# Side-chain preferences of a minibinder against an AsnC family transcriptional regulator

A lone phenylalanine lies among the strands of the binding site on this AsnC family transcriptional regulator. Methionines, glutamates and a histidine share those strands, while loops and helices complete the surface offered to a helical minibinder of 91 residues.

Target sequence: MAGTDPEAVQPDDGLDAIDRSLIVALQADGRLTYAELGAEVGLSAGGARLRVRRLEERGIVQVVGVTDPLKLGYERMAMLHLSVEGDVQRVADEIGALEGVIYLVVGAGSYDLLVEVIAVNAEALLELINGRIRTIPGVSRCETFSYYNIHTHRFTWGPR

Starting binder sequence: SNPAIKYLMILVHRMQHIALMAQRVYESGDYSEIAREQMNMYIMLAYHAKAEFNKVAEKVKDMPEAKEISKLMKEAFDLAEKYYDEYVANS

The two are predicted to dock like this:
Amino acid sequence: MAGTDPEAVQPDDGLDAIDRSLIVALQADGRLTYAELGAEVGLSAGGARLRVRRLEERGIVQVVGVTDPLKLGYERMAMLHLSVEGDVQRVADEIGALEGVIYLVVGAGSYDLLVEVIAVNAEALLELINGRIRTIPGVSRCETFSYYNIHTHRFTWGPR
Amino acid sequence: SNPAIKYLMILVHRMQHIALMAQRVYESGDYSEIAREQMNMYIMLAYHAKAEFNKVAEKVKDMPEAKEISKLMKEAFDLAEKYYDEYVANS
């Protein structure tokens, strides 16, 4: 595996400019082909594929966009940090299927999942978090990190 | 109100959360491989959120609300990037 990477110049642990551009393009449209990704950053389709695979192999992230928030009549939002014992991908798949989950990240670090949830009101938000997410087998910790009132553009819990 | 404006505010909130998470890693003083991977994840998420923001913001560029929300996004992104850059510099 070593020594034949096609002009990957990353000697250390950071992201270079091409990696950053590919991540941006994938988030904007996860359905892009590797040829389209390559065209955006000046690489061949094969070059783009190899770089994306390297990012995934390093465990940097798997970003999953789930629900289009523009189609929901929502007023409340929260960001959750989850720890999972057992099959992280199964839990992620179950969470991603829930109505109200608009952003889900499977990643390395102190938490297994970062989950952004929205609901039409506070009661619905709490039911989604406590009734649906926390009850999934394997969810061992669930921290509600921040809470926003989107309708009024006011923060209940904003950045500090 | 305008659905695109609402979505822009969602993206600002996401970026503000990312900046806070990056701040927590930086302030922890933890430079282990796991912590470094976590910080790399946060900067990647920041670039993802900014890219989606720019795409949506272009559609409502002429609205006064979009200008104010874009200022909030820039402030949050600059903070996330600052904590990432300072973390890498101390690694």

All structures and outcomes here are computed predictions, untested by experiment. Each step edits the template, meaning the best binder so far.

1. H17E replaces a helix 1 histidine that rests against target M79 and F145. The variant is predicted to be a far weaker binder than the template. It has no reliable pose, plausibly because a carboxylate suits this hydrophobic patch poorly.

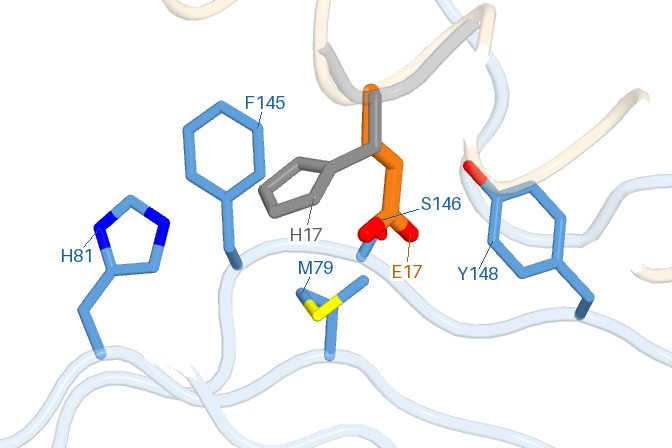
H17E overlaid on the template's pose near target M79, H81 and F145, with the old side chain gray, the new one orange and target residues blue. Here and below, any dashes link polar atoms that lie close in one sampled model; the text goes by what most predictions agree on, which may be fewer bonds.

2. Q38D alters a helix 2 glutamine touching target G109. Predicted affinity increases, and the variant becomes the template. In a shifted pose, the aspartate hydrogen-bonds to the backbone and side chain of target S110, probably anchoring that loop. Binder K6 also gains contacts with target Y74 and I150.

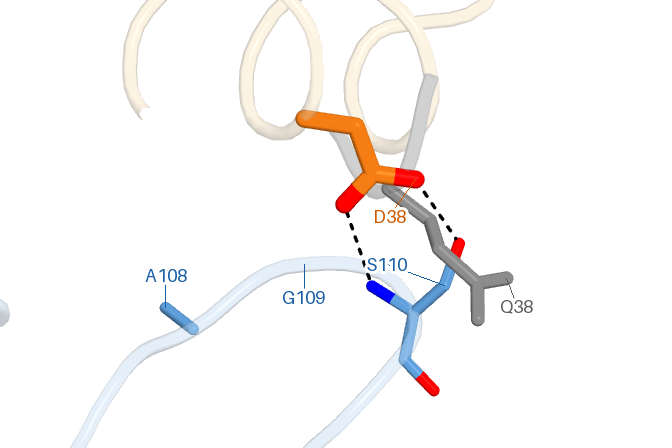
Q38D beside target A108, G109 and S110.

3. K6D and E37K reverse two charges. The lysine hydrogen-bonds to the backbone of target Y74 and touches I150 and H151, while the glutamate grazes target A108 and G109. Introducing both raises modelled affinity, and both are kept. Binder D6 touches target I150, K37 meets target A108, and a shift lets binder E81 pair with target R20. Neither edit can be credited alone.

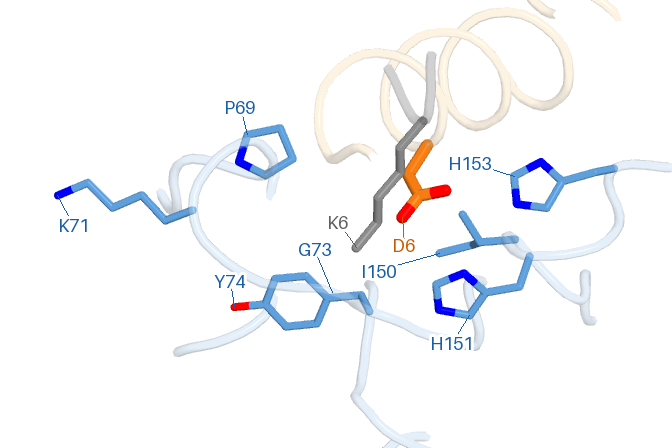
K6D near target Y74, I150 and H151.

4. R14K exchanges a helix 1 arginine that lies against target Y103 and forms a salt bridge with E116. The variant is expected to bind far more weakly. Lysine keeps the bridge but trades target Y103 for Y147 as the pose moves, suggesting that charge alone cannot replace arginine's flat guanidinium group.

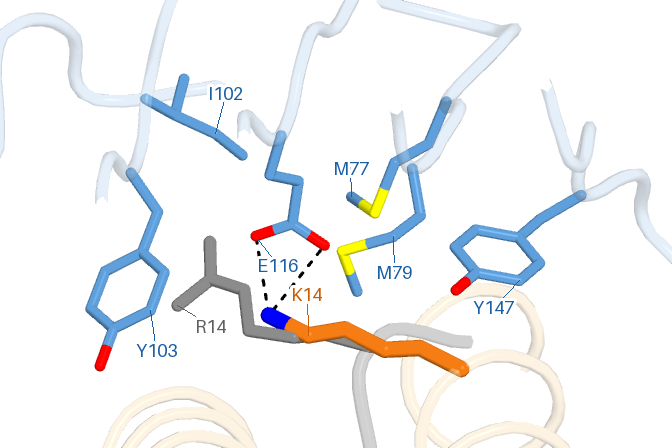
R14K among target Y103, E116 and Y147.

5. R24E reverses the charge of a helix 1 residue leaning on target F145. Computed affinity falls sharply. Glutamate makes no lasting contact, perhaps because it is too short to cover the ring and is repelled by target E143.

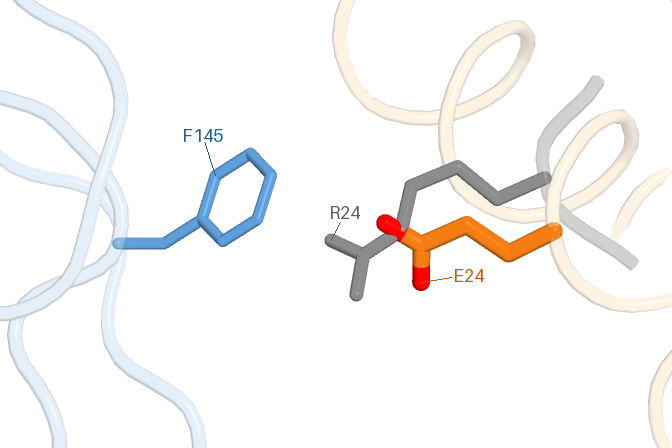
R24E beside target F145.

6. I34A and E68D shorten an isoleucine touching target G109 and S110 and a helix 3 glutamate touching target W157. Together they greatly lower predicted affinity. Neither new residue holds a contact, so either loss of reach could be responsible.

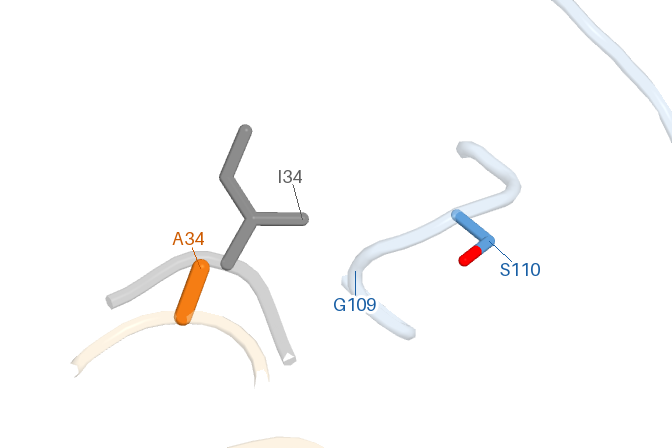
I34A beside target G109 and S110.

7. D38L replaces the aspartate hydrogen-bonded to target S110. The variant is modelled as much the weaker binder. No dependable pose emerges, probably because leucine, although similarly branched, cannot accept the loop's hydrogen bonds.

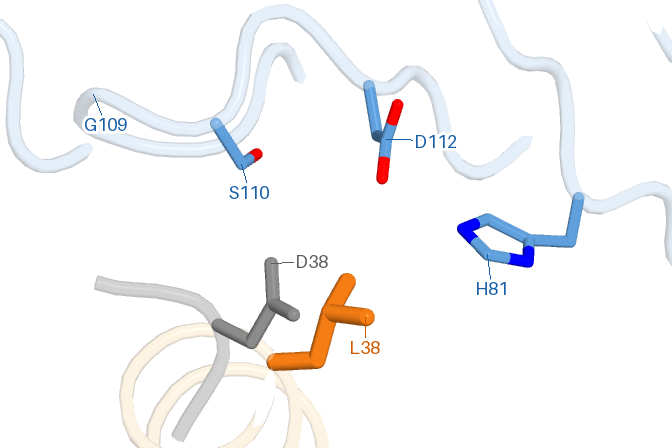
D38L near target G109, S110 and D112.

8. M9R and I10M alter neighbours on helix 1. The methionine brushes target I150 and T152, while the isoleucine nestles against target M77, I102 and I150. Predicted affinity drops steeply. The binder's placement becomes uncertain, which could reflect the added charge, the loss of branched packing, or both.

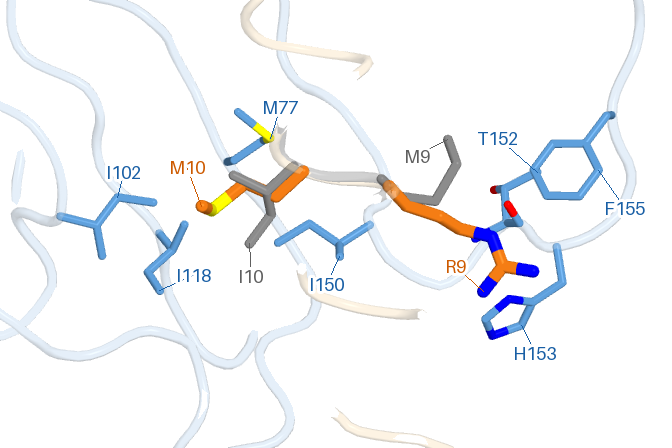
M9R and I10M overlaid on the template's pose near target M77, I102, I150 and T152.

9. M21L changes a helix 1 methionine lying against target H81 and F145. The edit lowers computed affinity. Leucine keeps both partners, but the pose shifts and binder helix 2 loses contacts with target L15, R20 and I23. The shorter, branched chain may fit only at the expense of packing elsewhere.

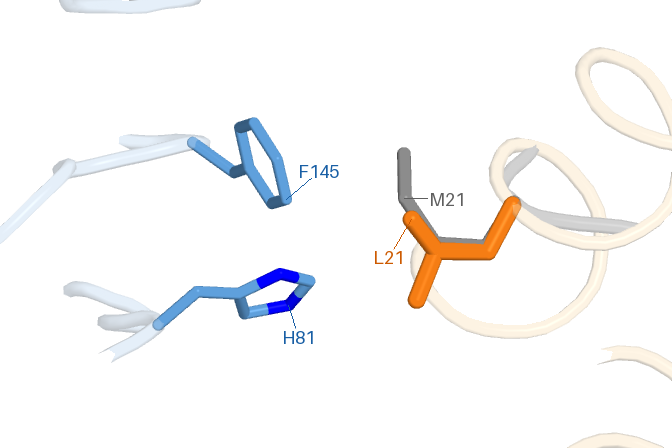
M21L at target H81 and F145, with the old binder overlaid on the new pose.

10. R14A and E65Q remove the arginine engaging target Y103 and E116 and neutralise a glutamate that skims target F155. The variant is predicted to bind far more weakly. It lacks a credible pose. Losing the arginine's packing and salt bridge is the likelier cause, although the edits are not separated.

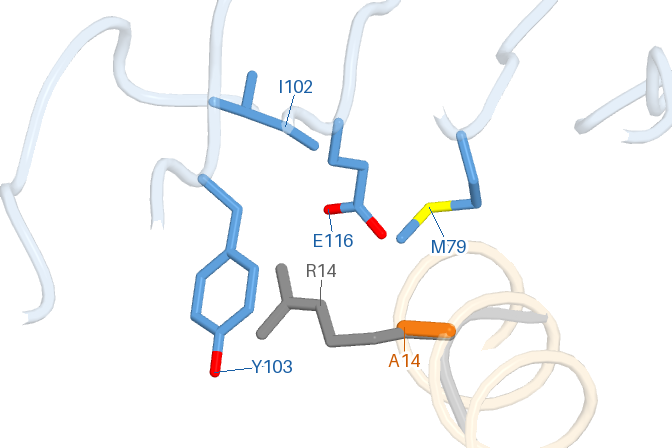
R14A overlaid on the template's pose near target Y103 and E116.

11. I10F enlarges the isoleucine seated against target M77, I102 and I150. Modelled affinity decreases greatly. The binder cannot be placed with confidence, suggesting that this hydrophobic recess has too little room for a ring.

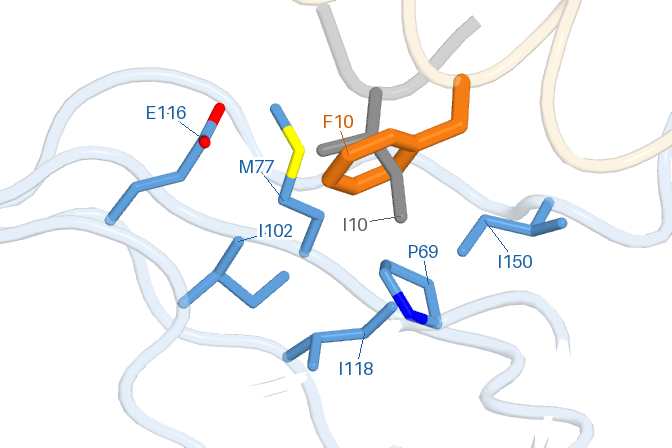
I10F among target M77, I102, I118 and I150.

12. H17M replaces the histidine, which in this template touches target M79 and F145 and hydrogen-bonds to H81. The edit sharply lowers expected affinity. In a shifted pose, methionine lies against target M77, A78 and M79, leaving H81 and F145. A flexible chain apparently substitutes poorly for a ring here.

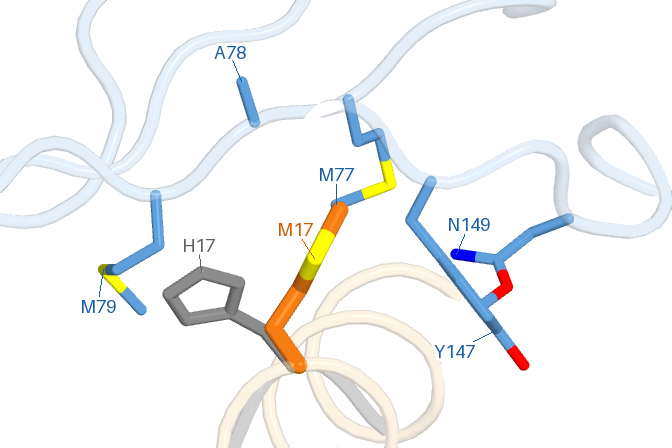
H17M near target M77, A78 and M79, with the old binder overlaid on the new pose.

13. Y7S trims a helix 1 tyrosine resting on target P69 and L70. The variant is computed to be the weaker binder. Serine has no stable contact, presumably being too small and polar to cover these nonpolar residues.

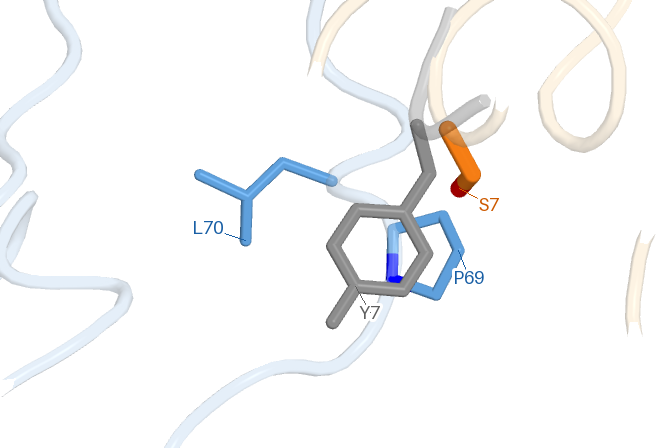
Y7S beside target P69 and L70.

14. R14E puts an acid in place of the arginine that meets target Y103 and E116. Predicted affinity falls far below the template's. No trustworthy pose results, consistent with a salt bridge giving way to repulsion between carboxylates.

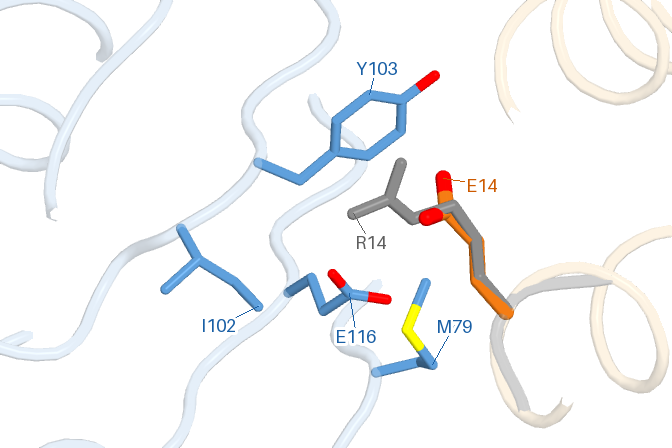
R14E overlaid on the template's pose near target Y103 and E116.

15. I18F enlarges a helix 1 isoleucine with no persistent target contact. The edit raises modelled affinity and joins the template. Phenylalanine reaches target Y103, probably adding useful aromatic packing. The pose also adjusts, bringing binder H13 and H17 against target Y147 while some other contacts lapse.

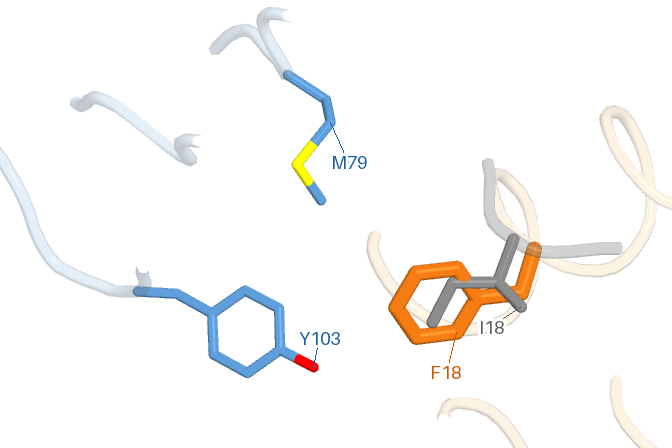
I18F near target M79 and Y103.

16. E33D and K37R alter two helix 2 residues beside target D12, where the glutamate sits close to a like charge and the lysine makes contact. The variant is expected to bind more weakly. Binder D33 only grazes target Q10, and R37 target G109. The pose shifts and binder M41 and M44 lose hydrophobic contacts, which may explain the cost without singling out either edit.

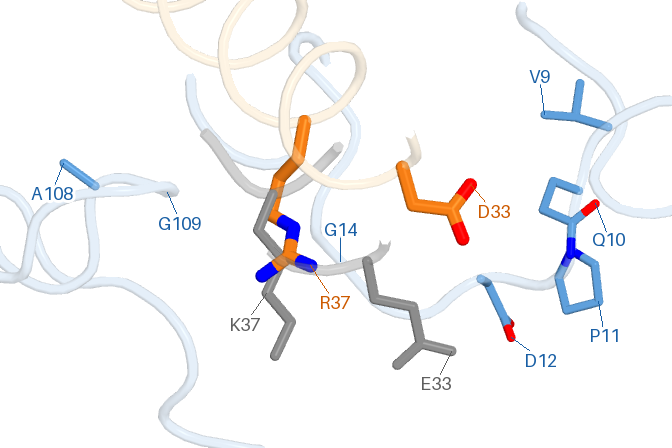
E33D and K37R near target Q10, D12 and G109.

17. D38E lengthens the aspartate bonded to the backbone and side chain of target S110. Computed affinity decreases. Glutamate keeps the side-chain bond and touches target G109, but loses the backbone bond as the pose moves. The extra methylene probably carries the carboxylate past its best position.

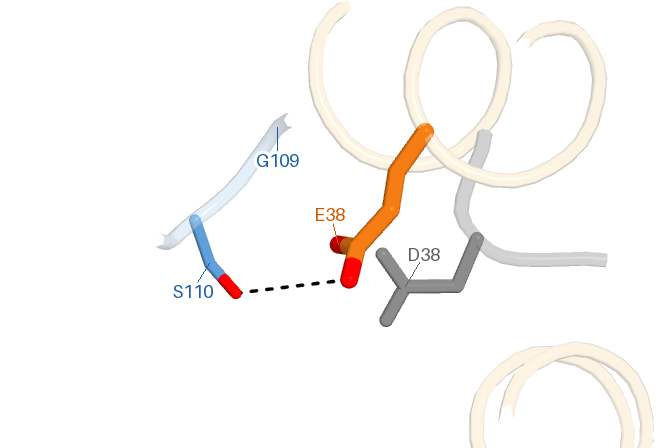
D38E beside target G109 and S110.

18. H17F and M44L change both main binding helices. The histidine touches target M79, F145 and Y147 and hydrogen-bonds to H81, while the methionine spans target L15, I23, I60 and V61. Introducing both leaves predicted affinity about the same, so the template stays. Binder F17 contacts target M79, H81, L114 and F145, L44 retains only target I60, and binder Y42 now hydrogen-bonds to target H81. A ring may suffice at position 17, though gains and losses could be cancelling.

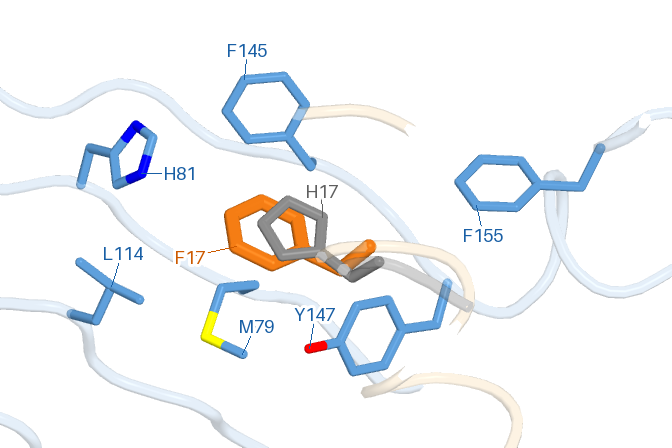
H17F among target M79, H81, L114 and F145.

The best design is the template from step 15. It carries K6D, I18F, E37K and Q38D and is predicted to bind far better than the start, with a confidently modelled interface.

Final binder sequence: SNPAIDYLMILVHRMQHFALMAQRVYESGDYSEIARKDMNMYIMLAYHAKAEFNKVAEKVKDMPEAKEISKLMKEAFDLAEKYYDEYVANS

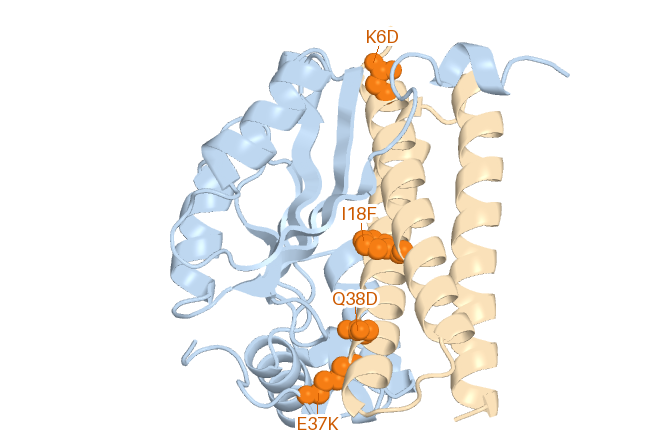
The final complex, with the target pale blue, the binder pale orange and the side chains changed by K6D, I18F, E37K and Q38D as orange spheres.

On binder helix 1, the predictions favor a compact, branched isoleucine at 10 against target M77 and I102, and arginine at 14 against target Y103 and E116. They also favor a ring at 17, phenylalanine at 18 to reach target Y103, and flexible methionine at 21 with arginine at 24 over target F145. Tyrosine is preferred to serine at 7, although its contacts do not persist in the final pose.

On helix 2, they favor aspartate at 38, whose length suits hydrogen bonds to both the backbone and side chain of target S110. Binder I34 covers the same loop and M44 a hydrophobic patch around target I60, but the evidence for these, as for binder D6 and K37, comes from paired edits.

The predictions disfavor acids at binder positions 14, 17 and 24, aromatic bulk at 10, methionine at 17, and a nonpolar or longer residue at 38. Even the conservative edits R14K, M21L and D38E reduce modelled affinity, so this surface appears to select for side-chain shape and length as well as charge.